The target is a phosphotyrosine protein phosphatase from Lachnospiraceae.

Target sequence: MNNINRVIFASGSGTSRAPMATAIFHAIPHSRPIICEARGLIVQFPEPLNQKADAVLISNGIELKDYSSKQLQDTDFSENTLVITMEEAGLRKILSEYSNATEENTRLLNELVGDELEVMDPYGGSVQTYGLCYEVLKVSIEKLIKLLEA

Starting binder sequence: MLEDFLSDEEYEEALKEAKKAYREFTEQEKRNFAFLYNYYNGENYDFDSLSPDEQEEIVVYMFIYLFYFYRRFQ

Folding the sequences together gives this model.
């Protein structure tokens, strides 16, 4: 995995899990440069970061300025790029809908880091539910960075 | 954990909210709380092997932690 220079986190609308994941990724120290971006699987129009996701990031000393959701595109599946999804359904959707997506360049976060549980969708939950999602993402992303930078 | 820094009144408020929320959590949410509990406390409980009361205790504990940490945004 030492050849990966770009990570793209992809989640449903791209307004909660994926942007929180990028924010966590940037906040952790790195041994080498890796570009990290967020995408949504279904984005009808650009949307800001979810307000509860933003509150959770701020509470953890992280500011994600000027975020706007962006649709995952086939051009995102380039050499040295790893696309990481949050749940099995998202993985299957990407592999079926994107001609450049492969099982090598598109991975499920929990399976990649050896965790048994998918990152839950916090939609419709309290700020505590978004906080739970953040903490699970942080644990998983700490493991991911070790894999990428080993 | 945050309970060492909570007043009795703060803890009682958080506990009331945690028990209310627990009734509406999905099984996936409960398992995620238990995963986080194990991670932060150095435990390896198998959530599905716990009694219903033990399951609630773990989830409520972690919810109280998150409720208190994020209380300014409620």
């Amino acid at each position: 995995m030492n050849n990966i220079n770009r990570v793209i986190f992809a989640s449903g609308s791209g307004t909660s899990r994926a942007p929180m994941a990028t924010a966590i990724f940037h906040a952790i120290p790195h041994s080498r440069p890796i570009i990290c971006e967020a995408r949504g699987l279904i984005v009808q129009f650009p949307e800001p970061l979810n307000q509860k996701a933003d509150a959770v990031l701020i509470s953890n000393g992280i500011e994600l300025k000027d975020y706007s959701s962006k649709q995952l595109q086939d051009t995102d599946f380039s050499e040295n790029t790893l696309v990481i999804t949050m749940e099995e359904a998202g993985l299957r959707k990407i592999l079926s809908e994107y001609s450049n997506a492969t099982e090598e360049n598109t991975r499920l976060l929990n399976e990649l880091v050896g965790d048994e549980l998918e990152v839950m969708d916090p939609y419709g939950g309290s700020v505590q539910t978004y906080g739970l999602c953040y903490e699970v993402l942080k644990v998983s992303i700490e493991k991911l960075i070790k894999l990428l930078e080993a | 954990m945050l309970e060492d820094f909570l007043s009795d009144e703060e803890y009682e408020e958080a506990l009331k909210e945690a028990k209310k929320a627990y009734r509406e959590f999905t099984e996936q949410e409960k398992r995620n709380f238990a995963f986080l509990y194990n991670y932060y406390n150095g435990e390896n409980y198998d959530f599905d092997s716990l009694s219903p009361d033990e399951q609630e205790e773990i989830v409520v504990y972690m919810f109280i932690y998150l409720f208190y940490f994020y209380r300014r945004f409620q």

All structures and outcomes described here are computational predictions, and none has been checked by experiment.

## Mutant 1

L36R+F73M ranks far worse than the starting design. L36, on binder helix 2, originally rests against target L132 and E135, while F73 on helix 3 only grazes target S59. The mutant cannot be placed reliably on the target. Burying a charge beside a leucine is a plausible cause, although the two swaps are not tested separately.

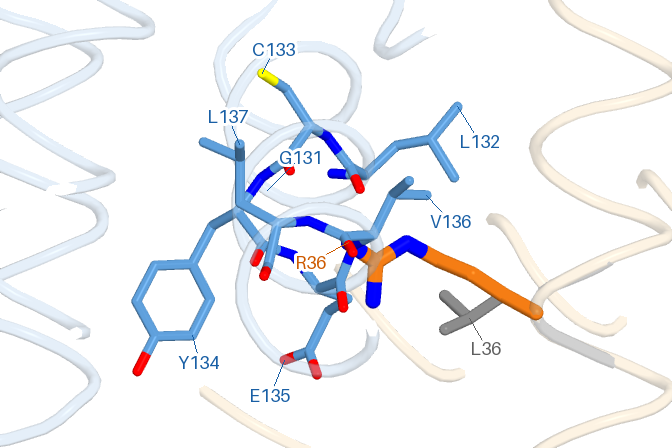
L36R overlaid on the earlier pose near target L132, E135 and V136, with the old side chain gray, the new one orange and target residues blue. Throughout, dashed lines are the polar contacts of just the one model drawn; a bond that most other predictions lack is treated as absent in the text.

## Mutant 2

N32R+F67T is strongly disfavored by the calculation. In the starting design, binder N32 sits among target M120, L132 and V136, and binder F67 lies against target Q128. No dependable binding mode emerges after the swaps. A long, charged arginine may not suit that nonpolar patch, and threonine offers much less packing surface than phenylalanine.

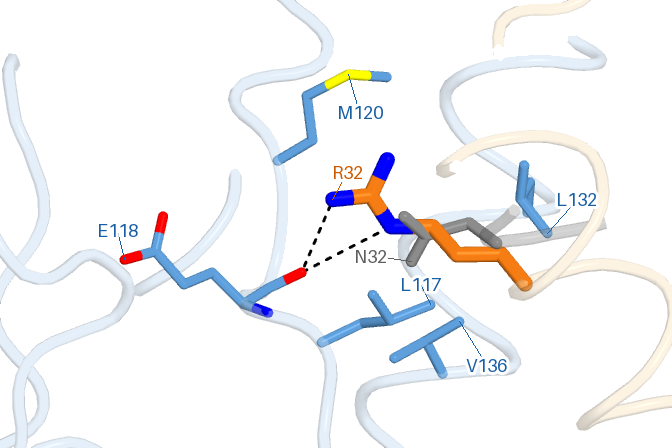
N32R beside target M120, L132 and V136.

## Mutant 3

F67Y+F73I ranks about level with the starting design, which is retained. On binder helix 3, Y67 keeps only a marginal contact with target Q128, whereas I73 settles against target S59 more fully than the phenylalanine does. The two changes may offset each other, or both may matter little.

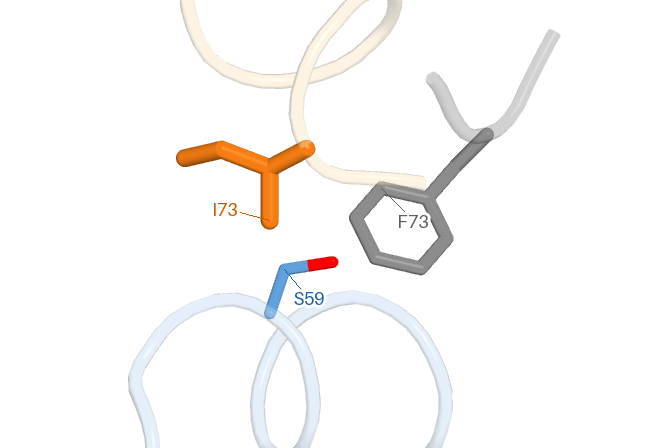
F73I next to target S59, with the old binder overlaid on the new pose.

## Mutant 4

L66E+F73K is expected to be a much weaker binder than the starting design. Binder L66 normally meets target L132, and binder F73 lies at the fringe near target S59. With both charged, the model finds no convincing complex. The likelier liability is glutamate, which puts a carboxylate where two leucines had shielded each other from water.

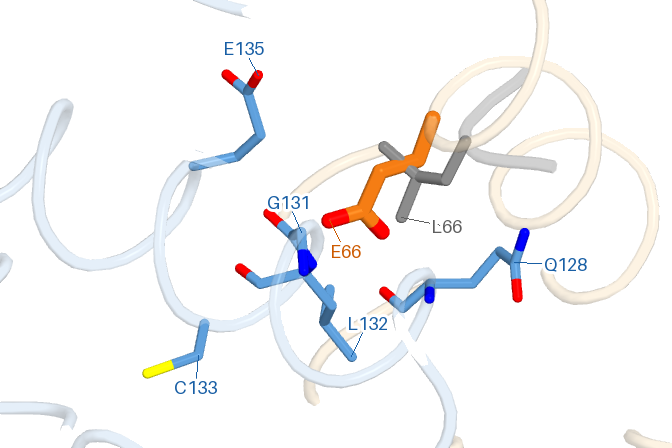
L66E superimposed on the earlier pose, with target Q128, L132 and E135.

## Mutant 5

N32F+F35V ranks worse than the starting design. Binder F32 retains target L132 and V136 and exchanges M120 for L117 and E135. Binder V35, however, loses the contacts that F35 makes with target D115, V136 and V139, suggesting that valine is too short to reach them.

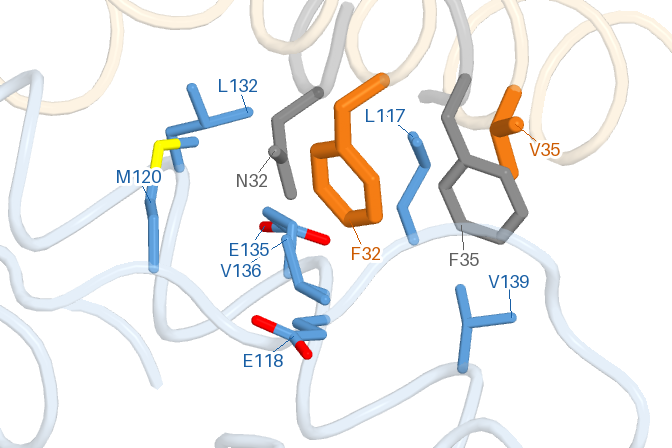
N32F+F35V facing target L117, L132, V136 and V139.

## Mutant 6

R31L+L66G underperforms the starting design in silico. The swaps replace the binder side chains that contact target L117 and L132, respectively, and the resulting placement is uncertain. Glycine has no side chain and tends to loosen helices, so it may cost helix 3 both contact and stability.

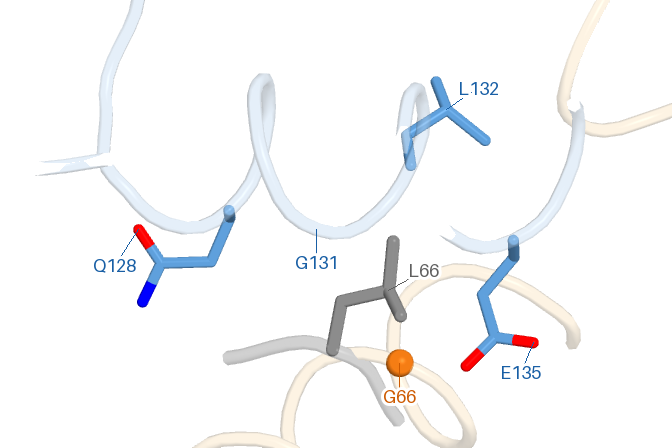
L66G near target Q128, G131, L132 and E135.

## Mutant 7

L36Y+L66T+F73S ranks far below the starting design. Binder L36 and L66 approach target L132 from separate helices, and both change here, along with the peripheral F73. No reliable pose results. A bulky tyrosine and a short, polar threonine probably fit this surface less well than the paired leucines.

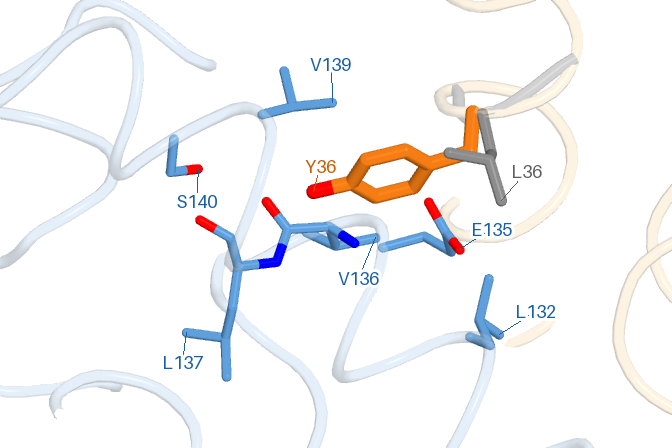
L36Y laid over the earlier pose, among target L132, E135, V136 and V139.

## Mutant 8

E29G+Y39E+Q74V is heavily disfavored relative to the starting design. Beforehand, binder E29 contacts target M120, binder Y39 leans on target V139 and hydrogen-bonds to E142, and the binder's terminal Q74 has no lasting partner. The mutant has no well-defined pose. Glutamate at position 39 could repel target E142, and glycine could destabilize helix 2.

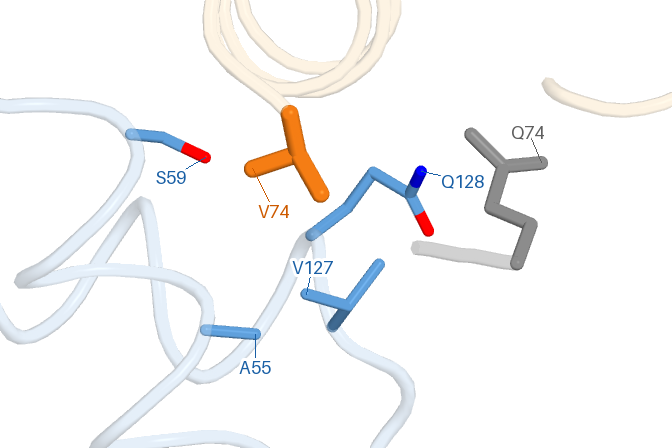
Q74V overlaid on the earlier pose near target S59, V127 and Q128.

## Mutant 9

R31K+F33Y outperforms the starting design in silico, and both swaps are carried forward. Binder K31 touches target L117 more lightly than the arginine does, while binder Y33 preserves the ring's contact with target L132. The added hydroxyl may suit a partly exposed site, but these contacts do not explain the gain.

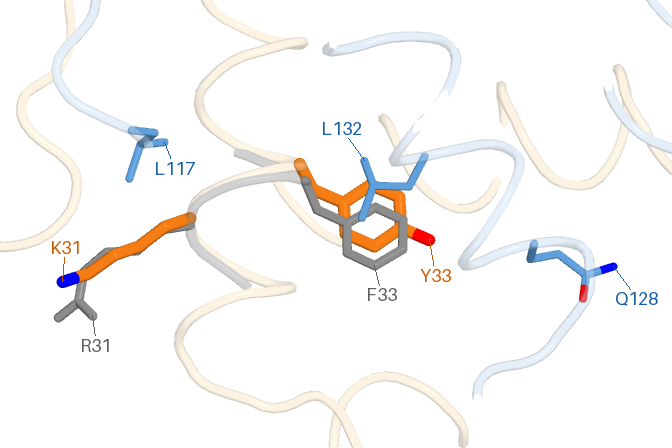
R31K+F33Y with target L117, Q128 and L132.

## Mutant 10

Y33T+L36M+Y70W ranks far worse than the best design so far. Before the swaps, binder Y33 covers target L132, binder L36 meets target E135 and V136, and binder Y70 hydrogen-bonds to target N60. Afterward, the complex is poorly defined. Losing the ring at 33, the compact leucine at 36 or the hydroxyl at 70 could each contribute.

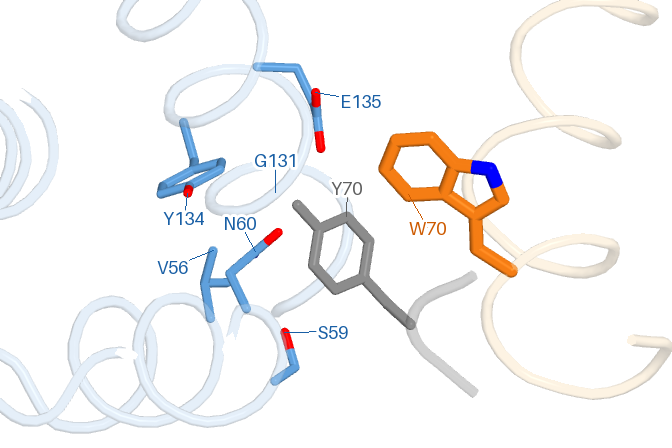
Y70W superimposed on the earlier pose beside target V56, S59 and N60.

## Mutant 11

Y39F+F73W+Q74V is expected to be a weaker binder than the best design so far. Binder Y39 contacts target V139 and K143, whereas F39 here keeps only V139. At the binder's end, W73 and V74 merely brush target S59 and V127, respectively. The cost could arise in either region.

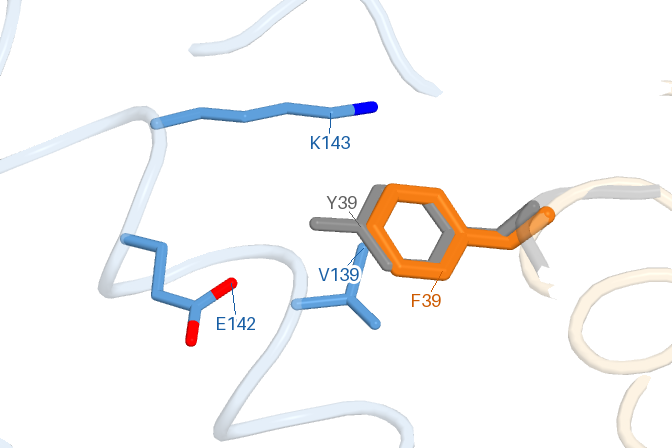
Y39F near target V139, E142 and K143.

## Mutant 12

Y11W+N32S+Y39F ranks better and becomes the best design so far, with all three swaps kept. Position 11, on binder helix 1, has no steady target contact before or after. Binder S32 retains only target L132 among the asparagine's partners, binder F39 holds target V139 and K143, and binder F63 regains target Q128. The smaller serine may let the helices seat more comfortably, though no swap is isolated. The hydroxyl at 39 appears dispensable here.

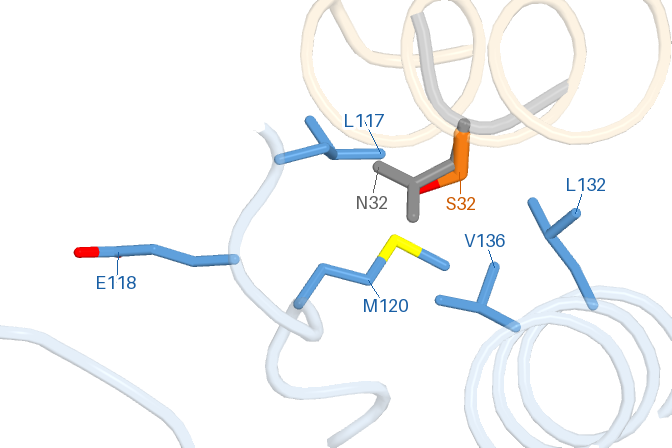
N32S among target M120, L132 and V136.

## Mutant 13

Y33M+F35L+Y40W underperforms the best design so far in silico. Binder M33 still meets target L132, and binder W40 presses more fully on target E135. Yet binder L35 only skims target D115 and L117, where F35 spans both as well as V136 and V139. That lost coverage is a plausible cause, although contacts also shift elsewhere.

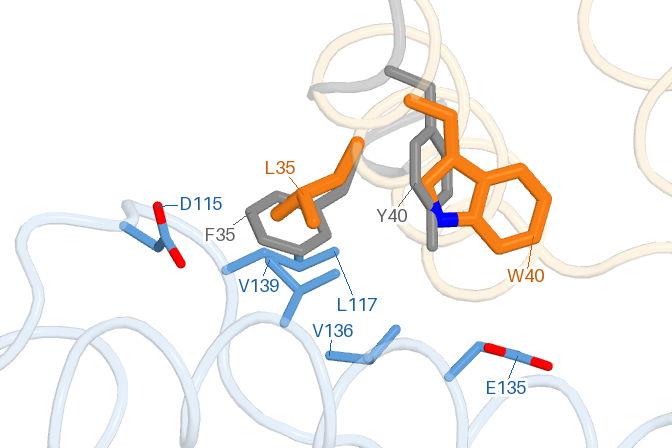
F35L+Y40W with target D115, L117, E135, V136 and V139.

## Mutant 14

S32L+Y70M+R71F leaves the ranking essentially unchanged and is not kept. Binder L32 extends beyond target L132 to L117, M120 and V136, while binder M70 and F71 only graze target N60 and S59. Meanwhile, binder F35 loses target L117 and V136, so the leucine may simply take over surface that its neighbor already covers.

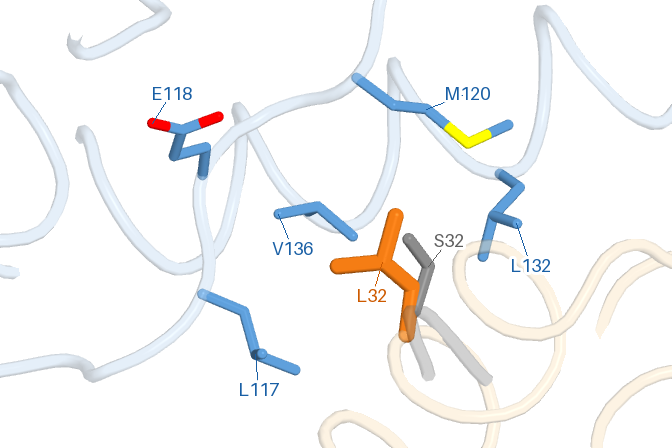
S32L against target L117, M120, L132 and V136.

## Mutant 15

With S32P+F67L, the design is expected to be a far weaker binder. The replaced binder residues contact target L132 and Q128, respectively, and no trustworthy pose remains. Proline lacks the backbone NH needed for helical hydrogen bonding and probably distorts helix 2, while leucine may not match the ring's reach at 67.

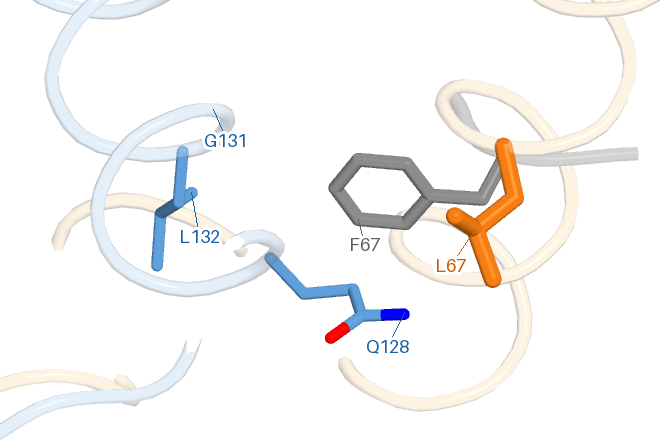
F67L laid over the earlier pose near target Q128, G131 and L132.

## Mutant 16

Q28A+L36R+Y40I ranks far below the best design so far. The binder adopts a different pose, in which its A28 lacks the glutamine's contact with target M120. Binder R36 leaves target E135 and V136 for L117 and M120, and binder I40 also moves to target L117. As in the first mutant, arginine at 36 seems poorly suited to the original arrangement.

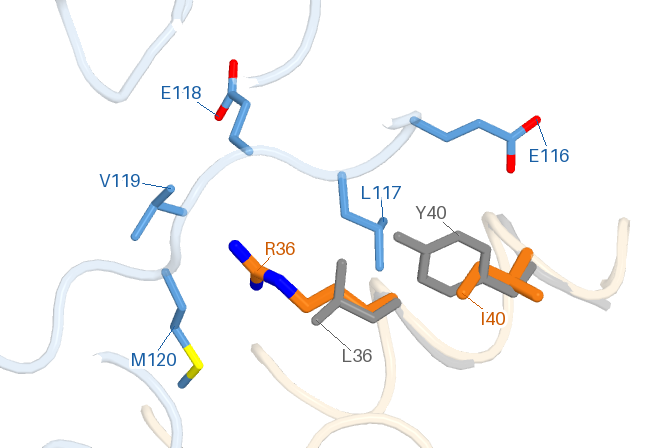
L36R+Y40I near target L117 and M120, with the old binder overlaid on the new pose.

## Mutant 17

S32L+L66V+R71P is disfavored relative to the best design so far. Binder L32 again spreads across the nonpolar patch while binder F35 loses target L117. Binder V66 keeps the leucine's contact with target E135, and binder P71 brushes target S59. Because S32L is tolerated in mutant 14, suspicion falls on valine and proline, both poor helix formers.

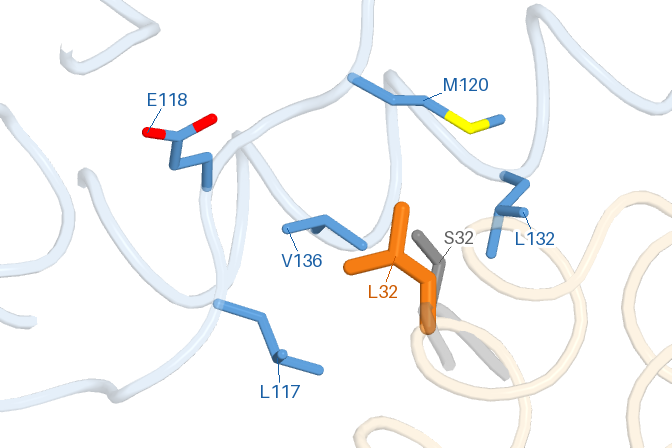
S32L surrounded by target L117, M120, L132 and V136.

## Mutant 18

K31F+S32A+F35Y ranks worse than the best design so far. Binder F31 and A32 preserve the light contact with target L117 and the packing on target L132, respectively. Binder Y35 adds hydrogen bonds to target D115 and K143 but loses V136. Those bonds may not repay the lost packing and the cost of stripping water from polar groups.

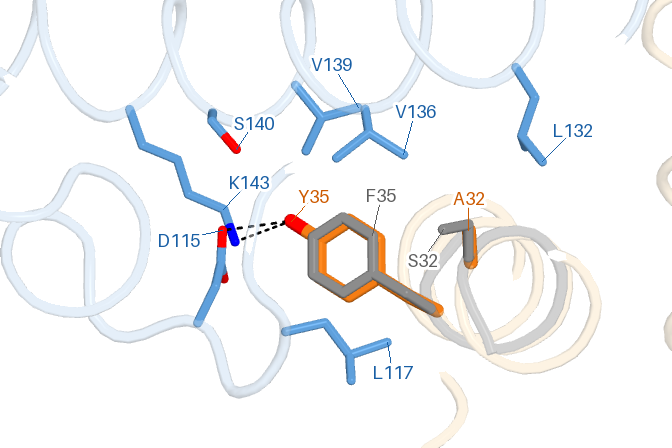
S32A+F35Y with target D115, L132, V136 and K143.

## Mutant 19

S32V+L36I+F39L greatly underperforms the best design so far in silico. Binder V32 adds target L117, binder I36 adds target L132, and binder L39 loses target K143. Although helix 3 gains contacts, binder Q28 leaves target M120, and binder E29 loses target L132 and its hydrogen bond to T129. Two beta-branched side chains a turn apart may alter how helix 2 sits.

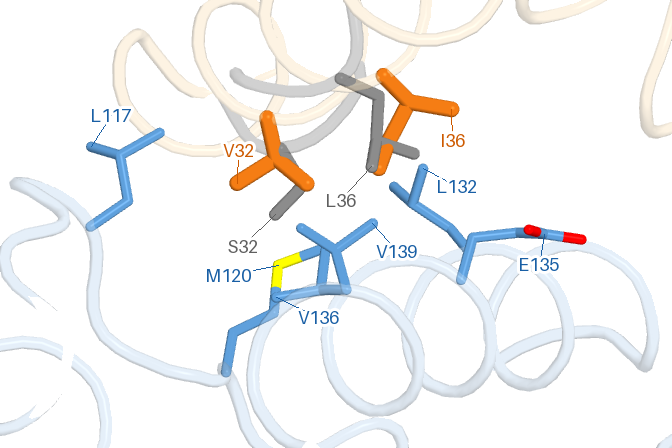
S32V+L36I facing target L117, L132, E135 and V136.

## What the predictions favor

The best design overall is mutant 12, which carries Y11W+R31K+N32S+F33Y+Y39F. It ranks far better than the starting design, and its interface is predicted with confidence.

Final binder sequence: MLEDFLSDEEWEEALKEAKKAYREFTEQEKKSYAFLYNFYNGENYDFDSLSPDEQEEIVVYMFIYLFYFYRRFQ

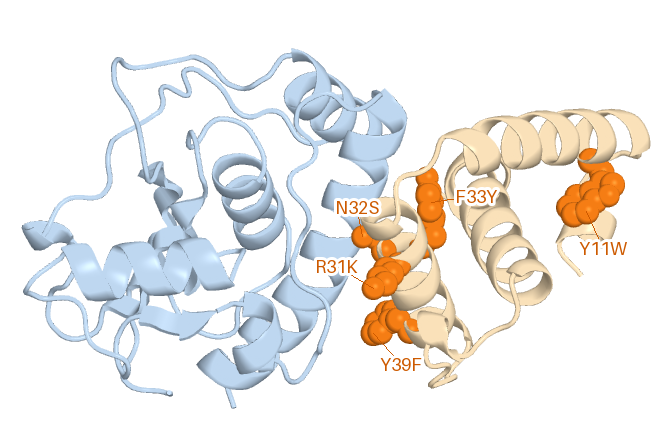
The final complex, with the target pale blue, the binder pale orange and side chains that differ from the start as orange spheres.

The predictions favor a largely nonpolar face laid along the target helix from Q128 to K143 and the neighboring loop. Binder helix 2 carries most of it: F35 bridges target D115, L117, V136 and V139, L36 meets target E135 and V136, and rings at 33 and 39 cover target L132 and V139. Binder Q28 and E29 contact target M120, with E29 also hydrogen-bonding to target T129. Serine suits position 32, where leucine is tolerated without evident gain. On binder helix 3, the favored residues are leucine at 66, against target E135, and aromatics at 63 and 67, against target Q128.

Since every mutant combines swaps, these preferences remain inferences. The calculation tends to disfavor charges at binder positions 32, 36, 39 and 66, loss of the rings at 33, 35, 39 and 67, any tested replacement of F35, L36 or L66, and proline or glycine within the contacting helices.